The starting design was a 91-residue helical minibinder set against a polymer-forming cytoskeletal protein from Gammaproteobacteria, possibly a single domain of it.

Target sequence: MVVNFNILKGNVSWNATVHQLNSDILLRHVLMKGNVANVNIEFSYCEKTCEGDIINEENQLIGNFSITH

Starting design: SEEEELVEMALDLIFSIFLDVYRRRRRSGGISEAEIERIVTRRINRARATQGFTDDRLVRGARELARGLMLEEDEDLQLVLKFHNLVVGLQ

Structure prediction before any mutation:
């Protein structure tokens, strides 16, 4: 599956192929390419829209992602 | 390609070790070398059991990451940079 990432700070966007949708895998991609140096981020996901949010430990939205097949 | 899939599996394994160590350190206020070795061994054994992982370079890389984590003074940034450098093969 392909995940489309967008980080609001700096308008960084990219996609990546992942073998499963799991928060540790998403975190790896965000840390490596998203200019995010904080491991304490969380992910929410809506199966209905195939979209999710990327939230920091201060409960602030820092980005979003979507899934395409 | 088979090579790209192997690289992704290696990155997932090494990152799993990093997260286990980071979370244990944060939860307990520190981590011992014995705890790191237990984490590394557990993750490598799981990777072997789930198919396709037997690469000794990955085992060596995982131990180098664990040694780097023992030397960290800064929390997240230094750990991320050491993980990144390991993955891109700058060691």
């Amino acid at each position: 599956m392909v995940v489309n990432f967008n980080i609001l700070k700096g308008n960084v966007s990219w996609n990546a192929t992942v073998h499963q949708l799991n928060s540790d895998i998403l975190l790896r991609h965000v840390l490596m390419k998203g200019n995010v140096a904080n491991v304490n981020i969380e992910f929410s996901y809506c199966e209905k829209t195939c979209e999710g949010d990327i939230i920091n430990e201060e409960n602030q939205l820092i980005g979003n992602f979507s899934i395409t097949h | 390609s088979e090579e790209e899939e192997l690289v992704e599996m290696a990155l997932d394994l090494i990152f799993s070790i990093f997260l286990d160590v980071y979370r244990r350190r944060r939860r307990s206020g520190g981590i011992s070398e014995a705890e790191i070795e237990r984490i590394v061994t557990r993750r490598i054994n799981r990777a072997r059991a789930t198919q396709g992982f037997t690469d000794d370079r990955l085992v060596r890389g995982a131990r180098e990451l664990a040694r780097g984590l023992m030397l960290e003074e800064d929390e997240d940034l230094q750990l991320v940079l050491k993980f990144h450098n390991l993955v891109v093969g700058l060691q």

All structures and binding outcomes described here were predicted by computer rather than measured.

Binder helix 1 lay against a target helix, with F15 and L19 covering a patch formed by target D24, L27, R28 and L31. Binder E8 and D12 formed salt bridges with target R28, and binder L11 rested against it. Farther along, binder R23 paired with target D24, while binder Y22 and R26 reached the target's loop residues V39, N40 and E57. From helix 4, D76, L77, V80, F83 and H84 met the target between R28 and V39.

## Step 1: D76N

With D76N, the predicted association with the target seemed to hold. Binder D76 had leaned on target V39, whereas the uncharged asparagine found no steady partner, suggesting that neither the charge nor that contact mattered much here. The starting sequence remained the working design.

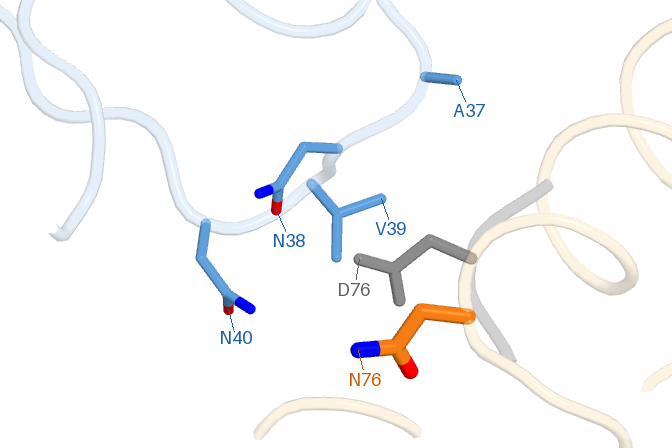
D76N beside target A37, N38, V39 and N40, with the old side chain gray, the new one orange and target residues blue. Each close-up shows one of several predicted models, with close polar atoms joined by dashes; some don't hold up in repeat predictions, and the text doesn't count them.

## Step 2: M9R+L77A

According to the prediction, M9R+L77A bound better than the working design. Binder position 9, in helix 1, had no steady target contact before or after, and shortening L77 left it only grazing target A37. The contacts did not explain the gain. Both swaps were kept.

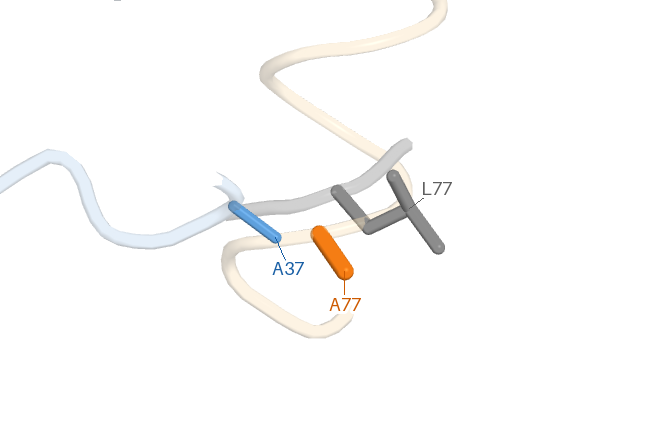
L77A beside target A37.

## Step 3: D12Y+F15V

Predicted binding with D12Y+F15V stayed about level. Binder Y12 replaced a salt bridge to target R28 with a hydrogen bond and lay against target R28, H29 and M32. The smaller V15 lost target D24 and L27 but reached M32. The whole binder shifted, its E8 now pairing with target K33 instead of R28, so new contacts may have offset the losses. Neither swap was kept.

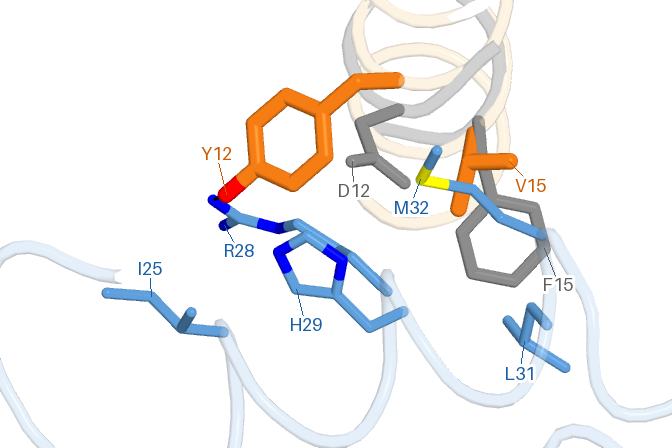
D12Y+F15V near target I25, R28, H29, L31 and M32, with the old binder overlaid on the new pose.

## Step 4: G61K+H84Q

Against the working design, G61K+H84Q won on predicted affinity. Binder Q84 preserved the histidine's contact with target M32 and added a hydrogen bond to the backbone of target L31, a job that suits a flexible amide. Position 61 made no steady target contact, though replacing glycine could have stabilized binder helix 3. Either swap might have helped, and both were carried forward.

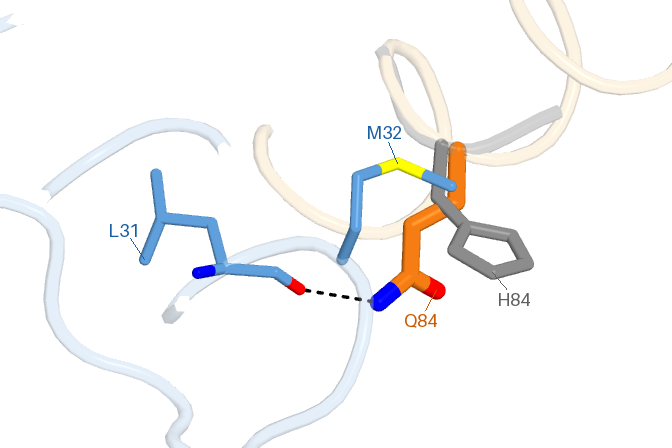
H84Q beside target L31 and M32.

## Step 5: F15L+L19M

With F15L+L19M, the modelled association seemed to deteriorate sharply. Binder L15 no longer reached target L31 as the phenyl ring had, and M19 traded target D24 for V39. The salt bridge from binder R23 to target D24 also disappeared. Both replacements were hydrophobic, so shape probably mattered as well as greasiness. The pair was dropped.

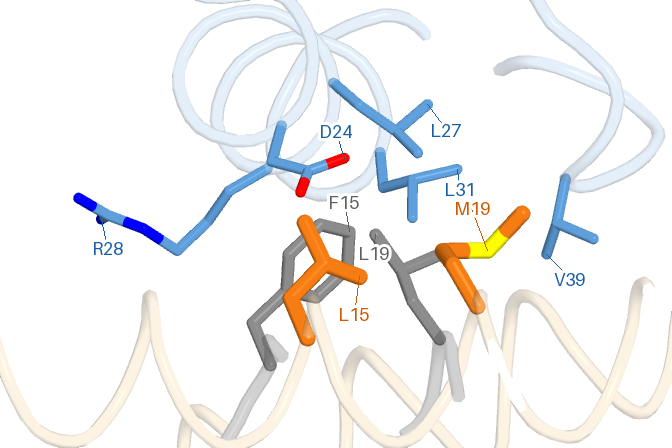
F15L+L19M among target D24, L27, R28, L31 and V39.

## Step 6: D12Y+L19K

The prediction had D12Y+L19K binding far worse than the working design, and it was discarded. The binder could not be placed reliably, leaving its new contacts unknown. D12Y removed an acidic partner of target R28, and L19K put a charge where leucine had covered target L27. Since D12Y had been tolerated alongside F15V, lysine was the likelier cause, though it was not tested alone.

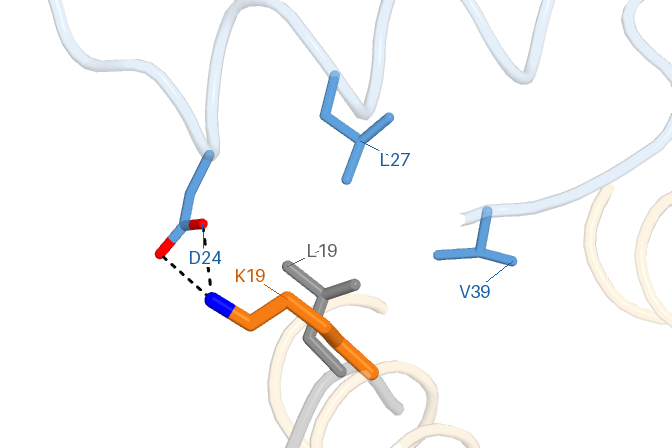
L19K with target D24, L27 and V39.

## Step 7: F15Y

What happened to computed binding with F15Y was that it fell steeply. Binder F15 had nestled among target L27, R28 and L31, and no trustworthy arrangement emerged for the variant. Tyrosine adds only a hydroxyl, which may have been too polar or too bulky for this largely nonpolar patch. Phenylalanine stayed.

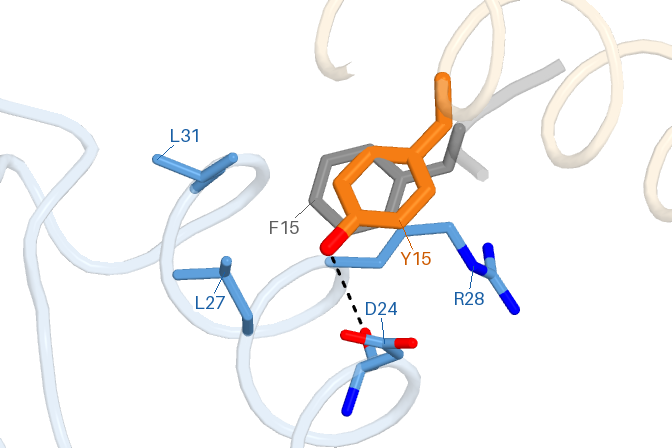
F15Y with target D24, L27, R28 and L31.

## Step 8: Y22Q+D76S

Against the working design, Y22Q+D76S lost heavily on predicted affinity. Binder Y22 had lain across target V39 and N40, hydrogen bonding to the latter, while Q22 held no steady contact. S76 still touched target N38 but lost V39, including a backbone hydrogen bond that D76 made by this stage. Given the earlier tolerance of D76N, the missing tyrosine plausibly mattered more. Both swaps were set aside.

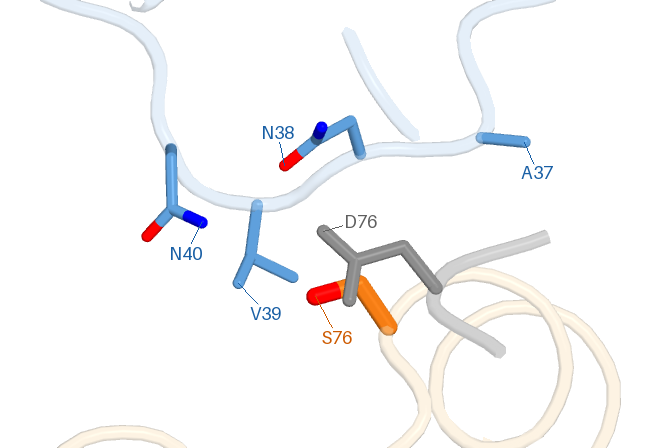
D76S beside target A37, N38, V39 and N40.

## Step 9: L6A+F18M

With L6A+F18M, the predicted association seemed to improve. Binder position 6 had no steady target contact either way, and M18 gave up the ring's contact with target V39. Elsewhere, binder R9 and D12 gained contacts with target H19, while binder D76 let go of target V39. Helix 1 may have settled more favorably, but neither swap could be credited alone. Both entered the working design.

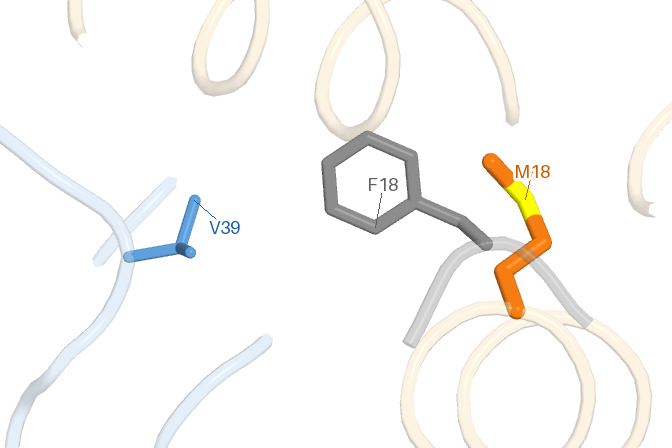
F18M near target V39.

## Step 10: R9H+F83L

According to the prediction, R9H+F83L bound far worse than the working design. Binder H9 still touched target H19, as arginine had. F83 by now rested on target L31 and V39, which the smaller leucine scarcely reached. Lost hydrophobic packing was a likely cause, although removing the charge at position 9 may have contributed. Neither swap was retained.

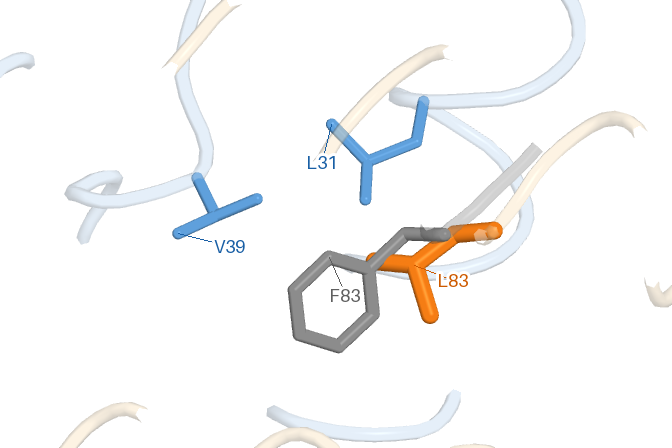
F83L beside target L31 and V39.

## Step 11: L11K

Expected binding with L11K went down. Both leucine and lysine lay against target R28, but lysine brought a positive charge close to the arginine's own. Repulsion probably explained the loss, and the binder kept L11.

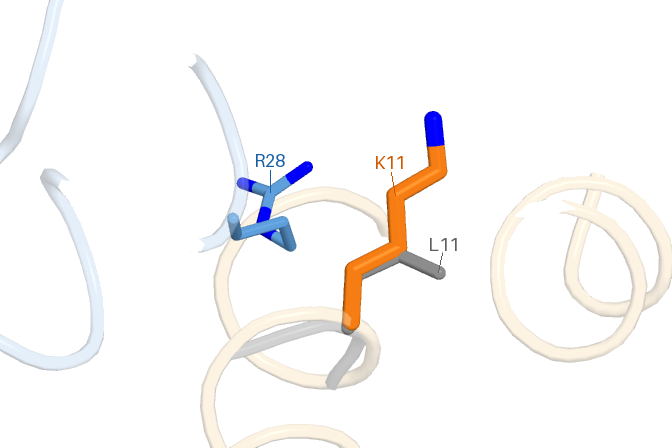
L11K beside target R28.

## Step 12: R9L+R26K

Compared with the working design, R9L+R26K lost on modelled affinity. Binder L9 maintained contact with target H19. R26 had made a hydrogen bond to target N40 and a salt bridge to target E57, and lysine only brushed them. Arginine's longer reach and broad charged group may suit this site, though position 9 again lost its charge too. The pair was rejected.

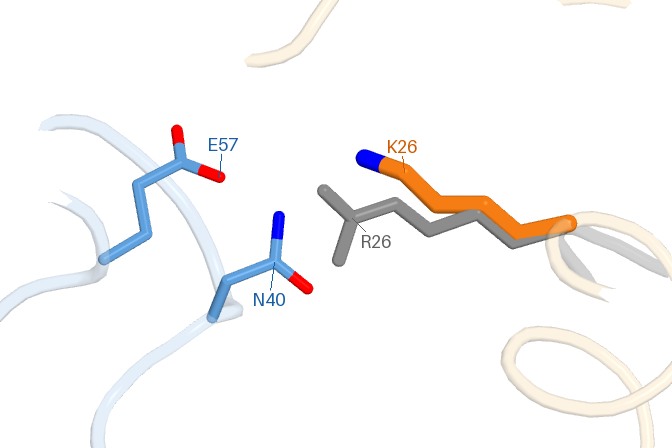
R26K near target N40 and E57.

## Step 13: E8D

With E8D, the computed association seemed to weaken. The binder's salt bridge to target R28 survived, so no lost contact explained the result. The shorter aspartate perhaps made the pairing with poorer geometry. Glutamate was retained.

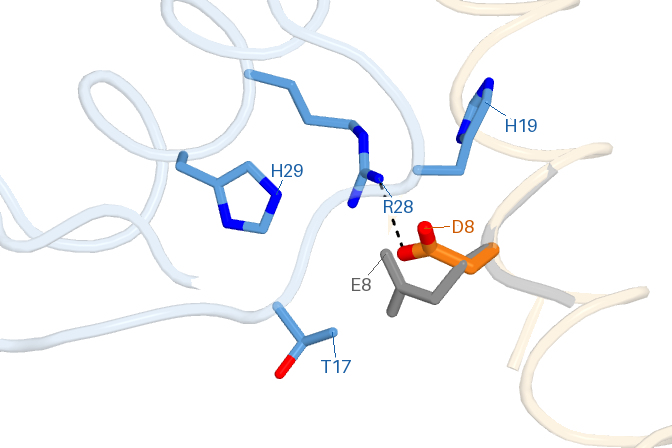
E8D with target T17, H19, R28 and H29.

## Step 14: L11Y+F83T

The L11Y+F83T variant was predicted to bind far worse than the working design. Binder Y11 stayed against target R28, but the small, polar T83 touched target R28 and L31 and lost V39. Binder Y22 also lost its hold on target N40. As in step 10, a large drop accompanied removal of the ring at position 83, suggesting its importance without isolating it. Both swaps were dropped.

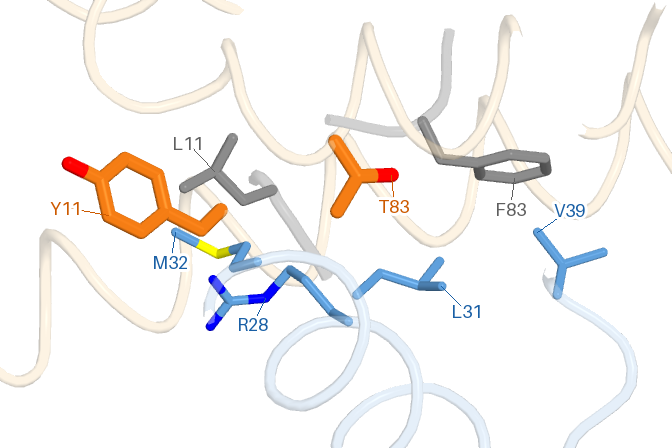
L11Y+F83T among target R28, L31, M32 and V39.

## Step 15: L11I+L19Y

Predicted binding with L11I+L19Y stayed roughly where it was. Binder I11 rested on target R28 as leucine had. Y19 kept target L27, left D24 and reached V39, hydrogen bonding to its backbone. These gains may have balanced the loss of binder R23's salt bridge to target D24 and binder R26's hydrogen bond to target N40. The working design was unchanged.

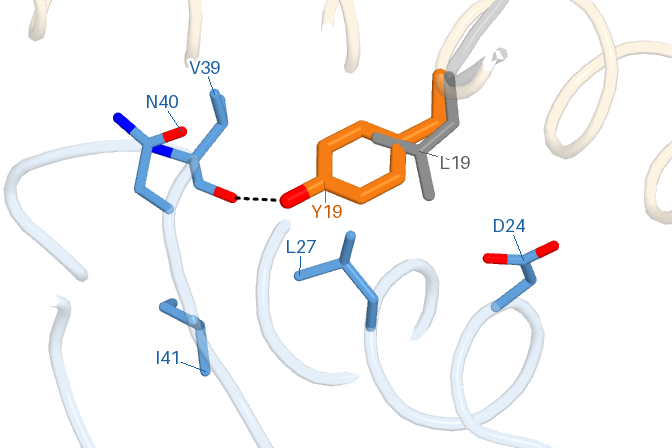
L19Y with target D24, L27, V39, N40 and I41.

## Step 16: V59K

Against the working design, V59K won on predicted affinity and was kept. Neither side chain at this helix 3 position made steady contact with the target. Binder S16 newly touched target D24, and binder V87 touched target R28, although that second contact had also appeared in losing variants. The benefit was presumably indirect.

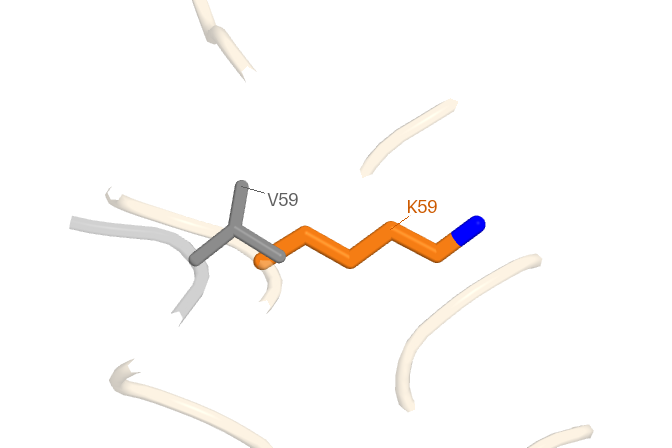
V59K, with no target residue near enough to be drawn.

## The resulting design

The best design overall carried L6A+M9R+F18M+V59K+G61K+L77A+H84Q. It was predicted to bind far better than the start, with a confidently modelled interface.

Final design: SEEEEAVERALDLIFSIMLDVYRRRRRSGGISEAEIERIVTRRINRARATQGFTDDRLKRKARELARGLMLEEDEDAQLVLKFQNLVVGLQ

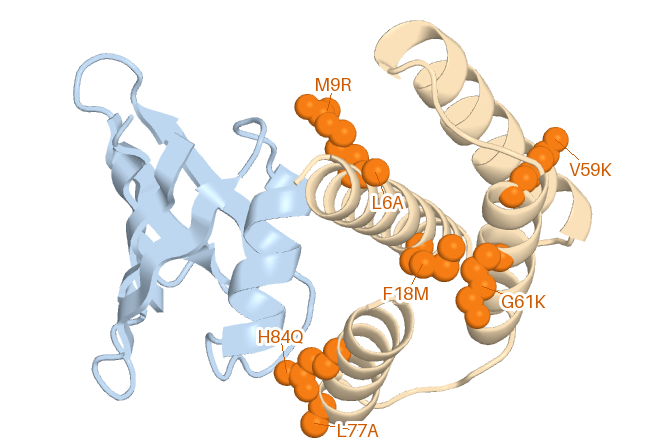
The whole final complex, with the target pale blue, the binder pale orange and side chains that differ from the start as orange spheres.

The predictions favored a hydrophobic center over target L27, L31 and V39, supplied by phenylalanines at binder positions 15 and 83 and leucine at 19. Valine at 15 and tyrosine at 19 each broke even, but in paired swaps with rearranged contacts. Around target R28, they favored binder glutamate at 8, aspartate at 12 and an uncharged aliphatic side chain at 11.

At the edges, the favored binder offered Y22 to target V39 and N40, R26 to target N40 and E57, and Q84 to the backbone of target L31. Its R9 lay against target H19, and its R23 and R43 paired with target D24. Lysines in helix 3 and smaller side chains at binder positions 6, 18 and 77 accompanied gains, so positions outside the center also deserved attention.

The predictions argued most directly against a hydroxyl on the binder's ring at 15, a positive charge at 11 and a shorter acid at 8. Paired swaps also cautioned against leucine at 15 with methionine at 19, lysine at 19 or 26, and giving up the aromatic rings at 22 and 83.